# Substitutions in a minibinder against iduronate-2-sulfatase

A tyrosine on a loop near the target's N-terminus stands out at this site, with several binder side chains gathered around its ring. The target is an iduronate-2-sulfatase sequence from Cyclobacteriaceae, possibly a single domain of the enzyme, and the binder has 67 residues.

Target sequence: MPGTDYYEQLIQKAREAAAFGIIKGVIWHQGESDLGKLDTYMSDLEKLIQRIRADMELPQLPFVAGEIAEDQPGRDAFNRLLMQLPGQVPHTAVVSSKGTKTFDEVHFDTKSQLKLGKRYAQKMKNLTHPTHEL

Starting binder: DKEEYDIFIIAILNDDGKINFIILLIDPDDEDEISFVEFVSEKDLSKEEKKQLKLLAKGFVKEFNED

Computed backbone of the complex, before any changes:
């Protein structure tokens, strides 16, 4: 679980940025590099979400995770595990990787990155209130 | 209201197993532009990774601010 160099820098920079706006959500865009611990992955992810929410003082901060590309064996098992997130942690959603491609079996290609960005935004809008609905 | 930016955090797992973060500031009045991108640990991201993340962010901004 992160909590040293980059995490503390994130929290400091996010608090500085909050002087200029409202923190509305977190996007979890994971590659393939840390899939060896599937039995602890969801527990570690939940702890990260809870820590971010506590440190930001935003207990219901939306968190949207993205599936990884399913162009290799075993990746469907990870994505099935990740899809449990909304049932385990409130105010979360998961974005499908269906129809995406990688250029090197790890990194999504250009069209896929744009597509995923849109999918993240769609889920994020569903988790946040529209600015002018009332 | 007085707030100018919508702020999002993008968390990425690097090849070295560390979690990297990007802070995205979006001007709600300019749906096609990212006003500011702050890389928390820029030195640990390749040039190609940074390019791909900016494309992800571009797709996000356009869709999030649409309507």

That tyrosine is the target's Tyr6. The binder's first strand pairs with the target backbone from Phe20 to His29, and its second strand and a loop cover the target's Tyr6 and Leu10. Its helix lies along the target helix spanning Thr110 to Lys125.

All structures and binding outcomes here are computed predictions, and none is measured. Each trial alters the incumbent, the best design so far, and is compared with it.

## Trial 1: L13E

The binder's Leu13, on the first strand, rests against target Gln30. For L13E, predicted binding to the target is higher, and this variant becomes the incumbent.

The glutamate keeps that contact and hydrogen-bonds to the side chain and backbone of target Ser33. Satisfying this polar loop probably outweighs the repulsion from the target's nearby Glu32 and Asp34.

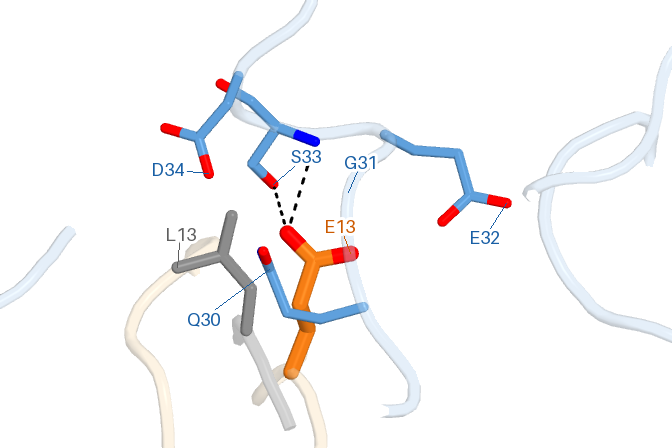
L13E beside the target loop from Gln30 to Asp34, with the old side chain in gray, the new one in orange and target residues in blue. In every panel, a dashed line is a polar contact in that particular model; the text follows the consensus of the predictions, so the two can differ.

## Trial 2: I10V

Ile10, in the binder's first strand, packs against target Ile27. The I10V change is predicted to be neutral for binding, so the incumbent stays.

Valine reaches Ile27 too. Both side chains are β-branched and suit a strand, and the extra carbon of isoleucine appears dispensable.

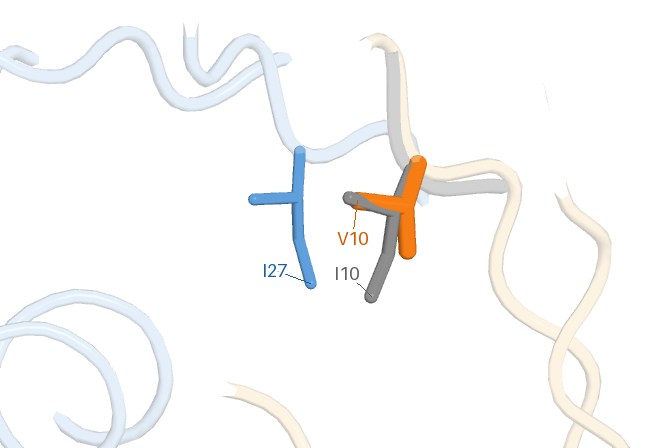
I10V next to target Ile27.

## Trial 3: K18E

The binder's Lys18, on the second strand, only grazes target Tyr6. K18E likely leaves complex formation unaffected, and it is not kept.

Glutamate is just as loosely engaged with Tyr6, which may explain why reversing the charge matters so little.

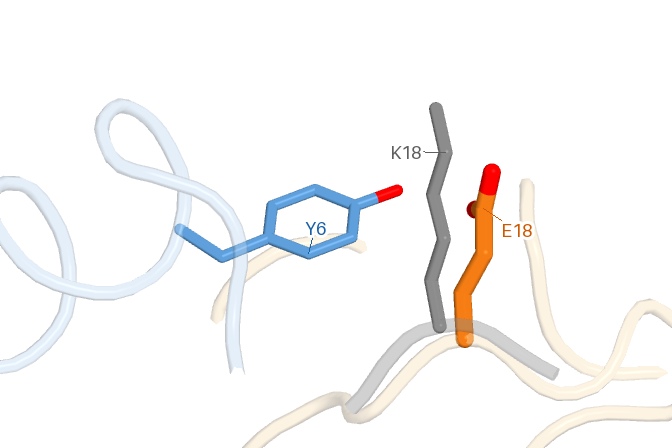
K18E near target Tyr6.

## Trial 4: F8Q/I12S/I19Y/I23M

On the binder's first strand, Phe8 contacts target Lys24, Gly25 and Met124, and Ile12 contacts His29. On the second, Ile19 meets target Met1, Trp28 and Gln30, while Ile23 meets Leu10, Lys13 and Ala14. Against the incumbent, this variant loses on predicted affinity and is dropped.

Gln8 and Tyr19 gain hydrogen bonds to the target's Gly25 backbone and Asp34, respectively. However, Ser12 hardly reaches His29, and Met23 trades Leu10 for Ala17. The new bonds may not repay the lost nonpolar packing, though no single substitution can be blamed.

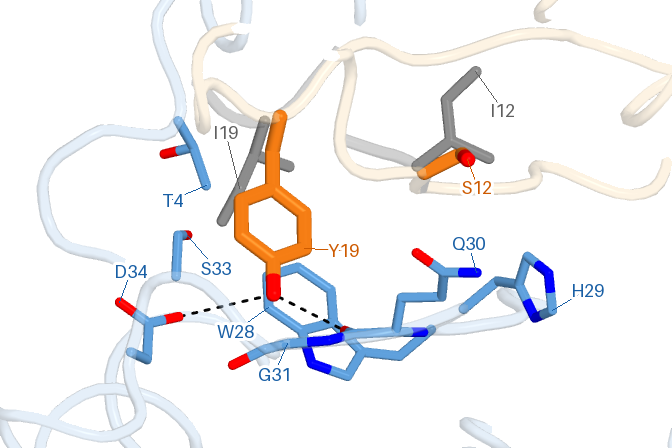
I19Y and I12S with target residues including Trp28, His29, Gln30 and Asp34.

## Trial 5: F8Y/N20R/L55I/F60D

The binder's Phe8 lies against target Lys24, Gly25 and Met124, and its Asn20 against Tyr6. In the binder helix, Leu55 touches target Thr110, and Phe60 nestles among Ile27, Gly117, Tyr120, Ala121 and Met124. Think of this set as a large downgrade to predicted binding; it is discarded.

Asp60 retains only a glancing contact with target Leu114. Arg20 has no stable partner, Tyr8 loses Gly25, and Ile55 shifts to Gln113 and Leu114. Putting a carboxylate where a ring fills a hydrophobic pocket is the likeliest cause, but it is not tested alone.

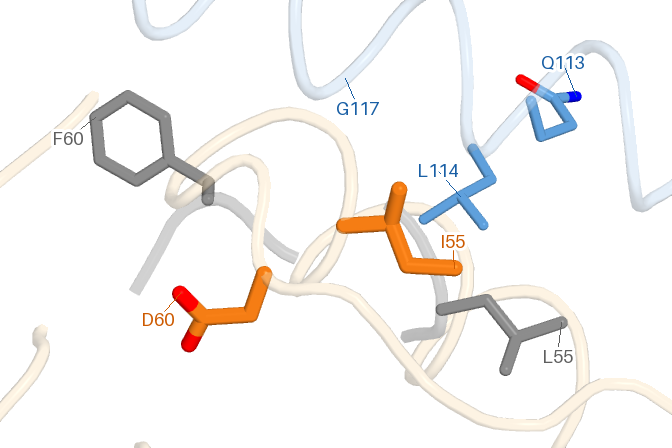
F60D and L55I near target Gln113, Leu114 and Gly117, with the old binder laid onto the new pose.

## Trial 6: F21D

Phe21, on the binder's second strand, covers target Tyr6 and Leu10. F21D in the binder weakens predicted binding to the target and is not kept.

Aspartate still touches both and hydrogen-bonds to Tyr6, but the binder's Asn20, Val40 and Ser41 lose their packing on that tyrosine. The phenyl ring seems to support a nonpolar cluster that a hydrogen bond cannot replace.

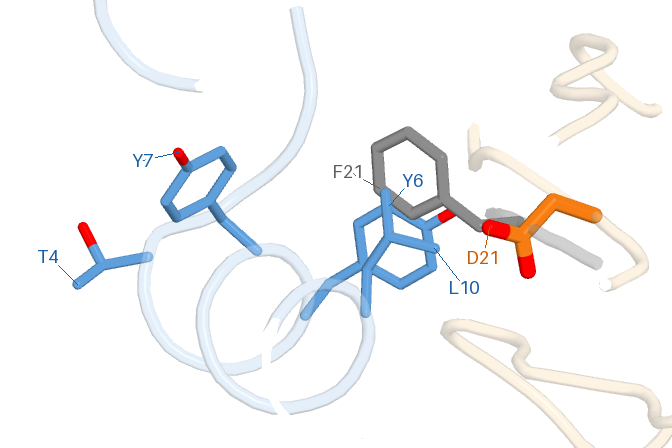
F21D with target Thr4, Tyr6, Tyr7 and Leu10.

## Trial 7: L56V

Leu56, in the binder helix, contacts target His29, Leu116, Gly117 and Tyr120. For L56V, predicted binding is steady, and the incumbent stays.

Valine gives up His29 and Gly117 but holds Leu116 and Tyr120. Nonpolar contact with those larger hydrophobic side chains may be enough here.

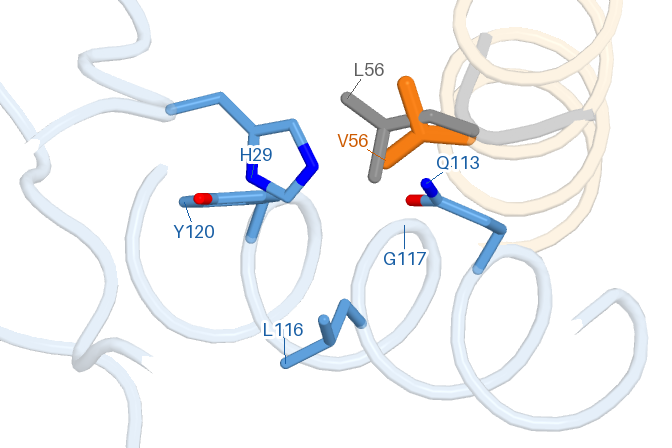
L56V with target His29, Leu116, Gly117 and Tyr120.

## Trial 8: I12M/F21Y/L55Q/L56D

The binder's Ile12 touches target His29, and its Phe21 touches Tyr6 and Leu10. Its Leu55 meets target Thr110, and its Leu56 meets His29, Leu116, Gly117 and Tyr120. The combined change hurts predicted binding and is set aside.

Tyr21 preserves the ring's contacts and adds a hydrogen bond to the backbone of target Gly3. Met12 only skims His29, Gln55 has no consistent contact, and Asp56 retreats to Gln113. Making the helix face polar is a plausible cause, leaving the merit of Tyr21 unknown.

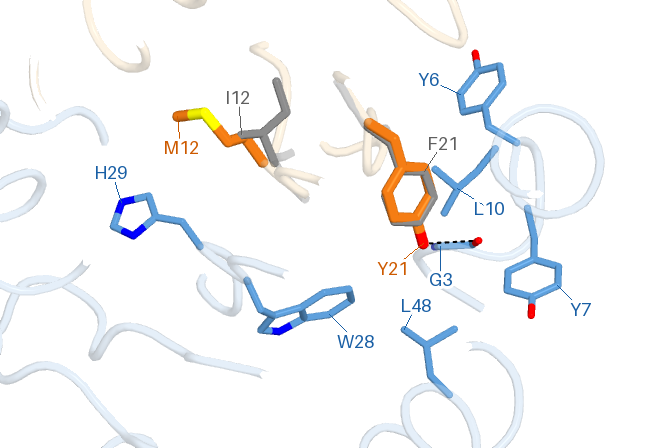
F21Y and I12M with target residues including Gly3, Tyr6, Leu10 and His29.

## Trial 9: E13K/F21S/V40I/S41D

The binder's Glu13 hydrogen-bonds to target Ser33, and its Phe21 covers Tyr6 and Leu10. In the binder loop, Val40 contacts target Tyr6, Gln9, Leu10 and Lys13, while Ser41 contacts Tyr6. This set likely disfavors complex formation and is not kept.

The new lysine forms a salt bridge with target Asp34, but it gives up the Ser33 bonds and sits near the like-charged Lys37. Ser21 and Ile40 both lose target Tyr6, although Asp41 hydrogen-bonds to it. Losses at either patch could account for the result.

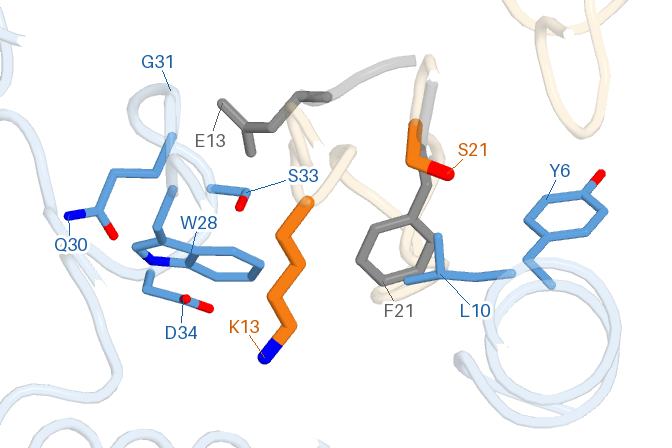
E13K and F21S with target residues including Tyr6, Leu10, Ser33 and Asp34.

## Trial 10: I10V/Q52S/G59A/E66K

The binder's Ile10 touches target Ile27. In the binder helix, Gln52 touches target Gln113, and Gly59 barely reaches Leu114, Gly117 and Lys118. Near the binder's C-terminus, the Glu66 backbone hydrogen-bonds to target Lys125. Against the incumbent, this variant wins on predicted affinity, and all four substitutions are carried forward.

Val10, Ser52 and Lys66 keep their predecessors' contacts, while Ala59 now packs against Leu114 and Gly117. The binder's Glu63 loses its salt bridge to target Lys125. Alanine may fill a small gap and stabilize the helix, but the credit belongs to the set, of which only I10V has been tried alone, with a neutral result.

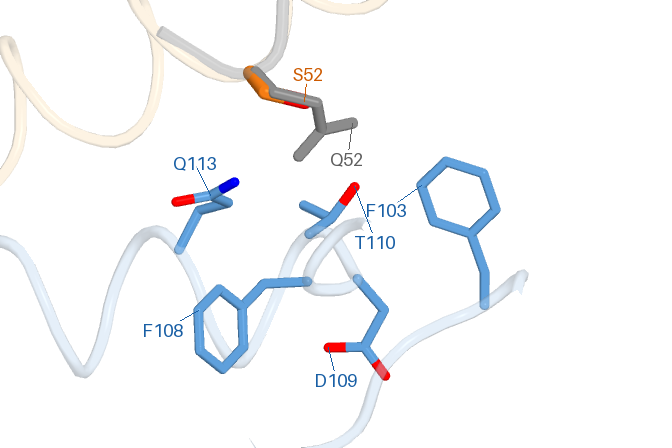
Q52S with target residues including Phe103, Thr110 and Gln113.

## Trial 11: E13H/L25A/L56E/A59P

The binder's Glu13 now hydrogen-bonds along the target loop from Gln30 to Ser33, and its Leu25 brushes Phe20. Its Leu56 sits against target His29, Leu116, Gly117 and Tyr120, and its Ala59 against Leu114 and Gly117. Think of this set as a major downgrade to predicted binding; the incumbent stays.

His13 bonds to target Gln30 and Ser33 but loses the loop backbone. Ala25 has no lasting contact, Glu56 only grazes Gln113, and Pro59 keeps just Leu114. A proline within the helix and a charge facing a nonpolar patch are both plausible causes.

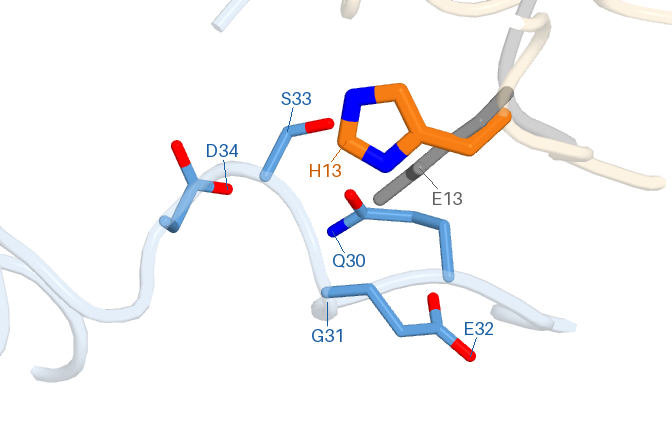
E13H beside the target loop from Gln30 to Asp34.

## Trial 12: V40K

Val40, in the binder loop, packs against target Tyr6, Gln9 and Leu10. V40K in the binder weakens predicted binding to the target and is dropped.

Lysine loses Leu10 and barely meets Tyr6 and Gln9, while the binder's Asp44 loses its hydrogen bond to Tyr6. A compact nonpolar side chain apparently fits this spot better than a long, charged one.

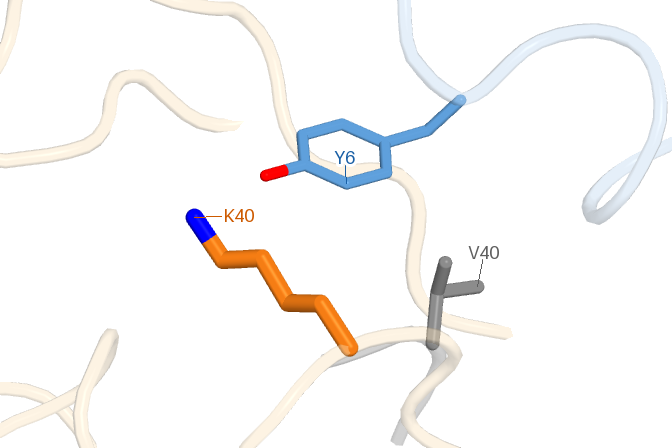
V40K near target Tyr6, with the old binder laid onto the new pose.

## Trial 13: A11F

The binder's Ala11 pairs through its backbone with target Ile27 and His29, and its methyl touches Trp28. For A11F, predicted binding is lower, so alanine stays.

Phenylalanine preserves the pairing and adds contacts with target Leu10, Val26 and Ile52. These gains do not explain the decline, though the ring may crowd a space better suited to a methyl.

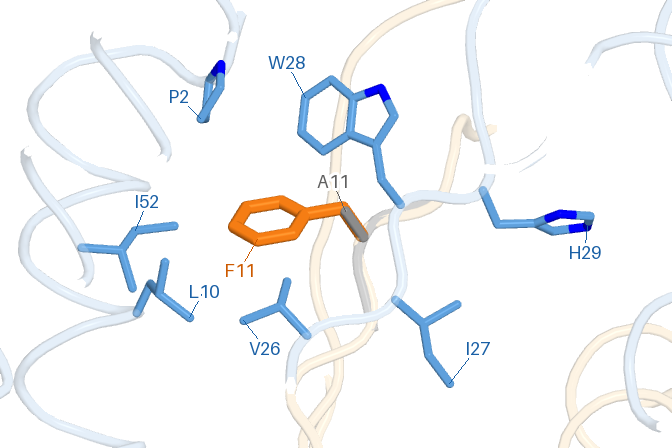
A11F among target residues including Leu10, Val26, Trp28 and Ile52.

## Trial 14: F8L/E13G/I23F/K66E

The binder's Phe8 contacts target Lys24, Gly25 and Met124, and its Glu13 bonds to the Gln30–Ser33 loop. Its Ile23 meets target Leu10, Lys13 and Ala14, and its Lys66 backbone bonds to Lys125. The combined change hurts predicted binding and is not kept.

Leu8 swaps its former partners for target Ile27, and Gly13 forfeits the loop hydrogen bonds. Phe23 adds Ala17, while Glu66 keeps the backbone bond. Losing Glu13 fits the lesson of the first trial, but the other substitutions may contribute.

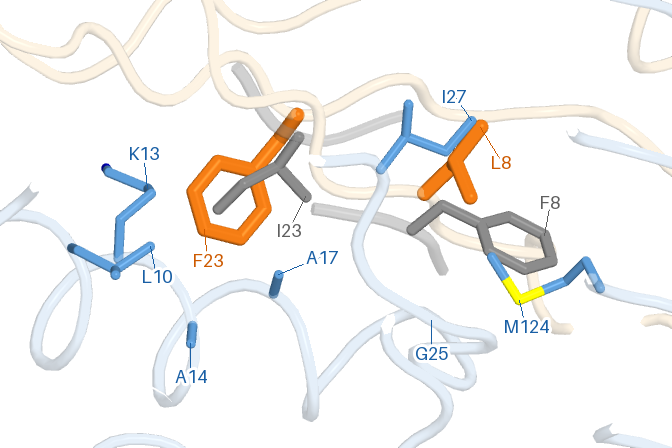
I23F and F8L with target residues including Leu10, Ala17, Ile27 and Met124.

## Trial 15: F39L/E49D/E63Q/K66Y

The binder's Phe39, on the third strand, grazes target Lys13, and its helical Glu49 grazes His107. Its Glu63 packs against target Lys118, Ala121 and Gln122 and hydrogen-bonds to Gln122. The backbones of Glu63 and Lys66 both bond to target Lys125. This set likely disfavors complex formation, and the incumbent stays.

Leu39 settles against target Leu10 and Lys13, and Asp49 hydrogen-bonds to His107. Gln63 retains its packing, but the bonds from positions 63 and 66 disappear. Loosening this end of the helix may outweigh the gains.

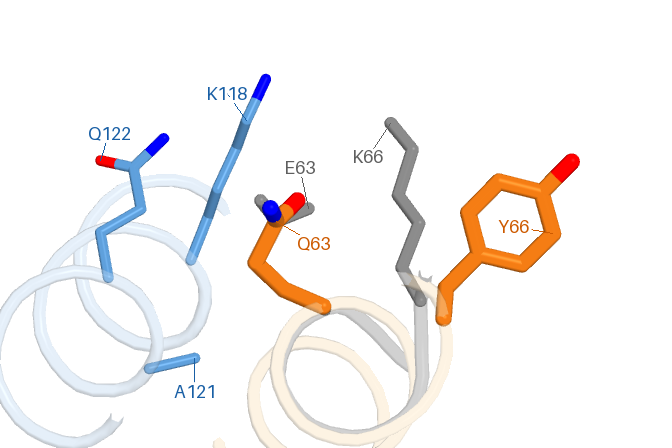
E63Q and K66Y with target Lys118, Ala121 and Gln122.

## Trial 16: I7V

Ile7, in the binder's first strand, contacts target Ala17, Gly21, Ile22 and Ile23, and pairs with the backbone of Ile22 and Lys24. Against the incumbent, the I7V variant ties on predicted affinity and is not adopted.

Valine loses only Ala17. The strand pairing and remaining packing appear sufficient, much as at position 10.

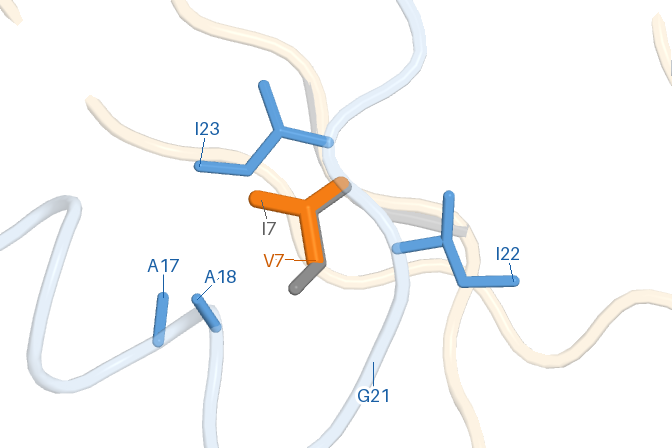
I7V with target Ala17, Gly21, Ile22 and Ile23.

## Trial 17: I12E/I23K/E48Y/L56R

The binder's Ile12 touches target His29, and its Ile23 touches Leu10, Lys13 and Ala14. In the binder helix, Glu48 meets target Phe103, and Leu56 meets His29, Leu116, Gly117 and Tyr120. Think of this set as a steep downgrade to predicted binding; it is discarded.

Contacts remain plentiful. Glu12 keeps His29, and Lys23 moves to Ala17 and the backbone of target Lys13. Tyr48 adds His107 and a bond to the Phe108 backbone, while Arg56 loses His29 but bonds to Gln113. The cost may lie in partly burying charges where three hydrophobic side chains sit in the incumbent.

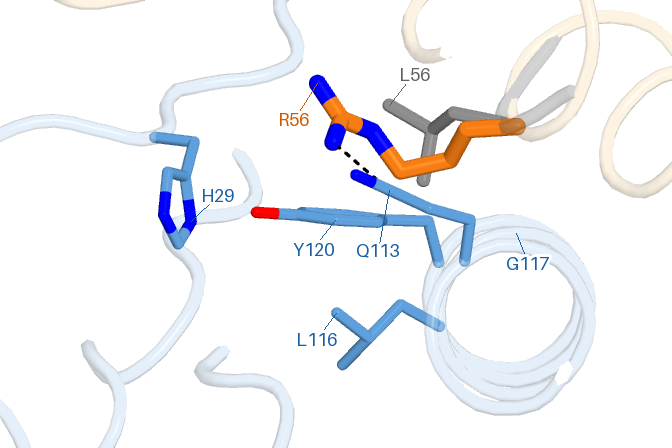
L56R with target His29, Gln113, Leu116, Gly117 and Tyr120.

## Trial 18: K18D/N20E/V40D/S52Q

The binder's Lys18 now forms a salt bridge with target Asp5. Its Asn20 touches target Tyr6, its Val40 touches Tyr6, Gln9 and Leu10, and its Ser52 touches Gln113. Together, these substitutions weaken predicted binding to the target and are dropped.

Asp18 loses the salt bridge, and Asp40 only brushes Gln9. Glu20 keeps Tyr6, and Gln52 adds a hydrogen bond to Gln113. The result echoes V40K, suggesting that neither charge suits position 40, although added acidity near target Asp5 could also matter.

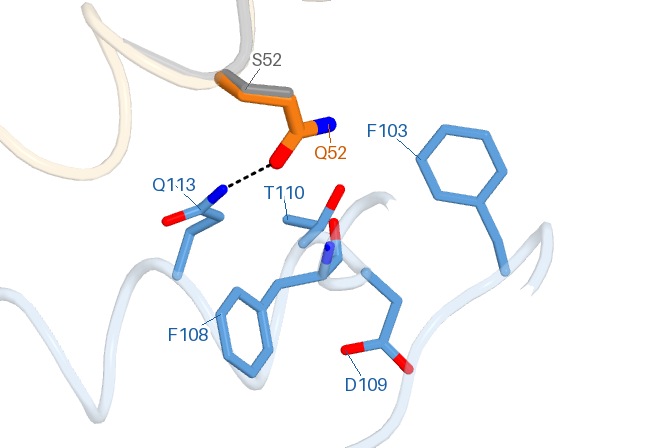
S52Q with target residues including Phe103, Thr110 and Gln113.

## Trial 19: F21M

The binder's Phe21 lies against target Tyr6 and Leu10. For F21M, predicted binding is lower, and the incumbent stays.

Methionine keeps Leu10 but loses Tyr6. Taken with F21D, this suggests that the position benefits from an aromatic ring as well as from hydrophobicity.

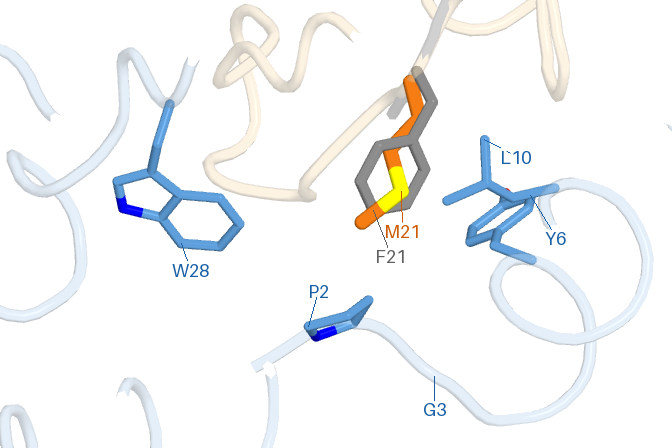
F21M with target residues including Tyr6, Leu10 and Trp28.

## The resulting design

The best design comes from trial 10 and carries I10V/L13E/Q52S/G59A/E66K. It is predicted to bind better than the starting binder, with a confidently modelled interface.

Final binder: DKEEYDIFIVAIENDDGKINFIILLIDPDDEDEISFVEFVSEKDLSKEEKKSLKLLAKAFVKEFNKD

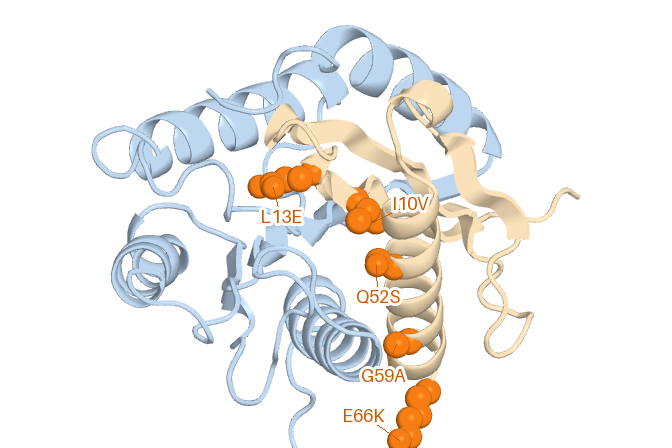
The whole final complex, with the target in pale blue, the binder in pale orange and the side chains that differ from the start as orange spheres.

## What this target wants

The predictions favor a binder strand paired with the target backbone from Phe20 to His29. Isoleucine or valine serves at binder positions 7 and 10, and alanine is preferred to phenylalanine at 11. At position 13, a glutamate that hydrogen-bonds to the target's Gln30–Ser33 loop gives the only gain traced to a single substitution, despite the acidic neighbors.

Over target Tyr6 and Leu10, the predictions favor phenylalanine at binder position 21 and a compact nonpolar residue such as valine at 40. Along the binder helix, leucine or valine suits position 56. Evidence from combined substitutions also supports keeping Phe8, Ile12, Ile23, Ala59 and Phe60 for packing, along with the bonds from binder positions 63 and 66 to target Gln122 and Lys125.

The changes to avoid are charges at the hydrophobic positions 21, 23, 40, 56 and 60, bulk at 11, and proline in the helix. Of the charges, only those at 21 and 40 are tested alone. Added contacts are a poor guide by themselves, since several variants gain hydrogen bonds or packing and still lose predicted affinity.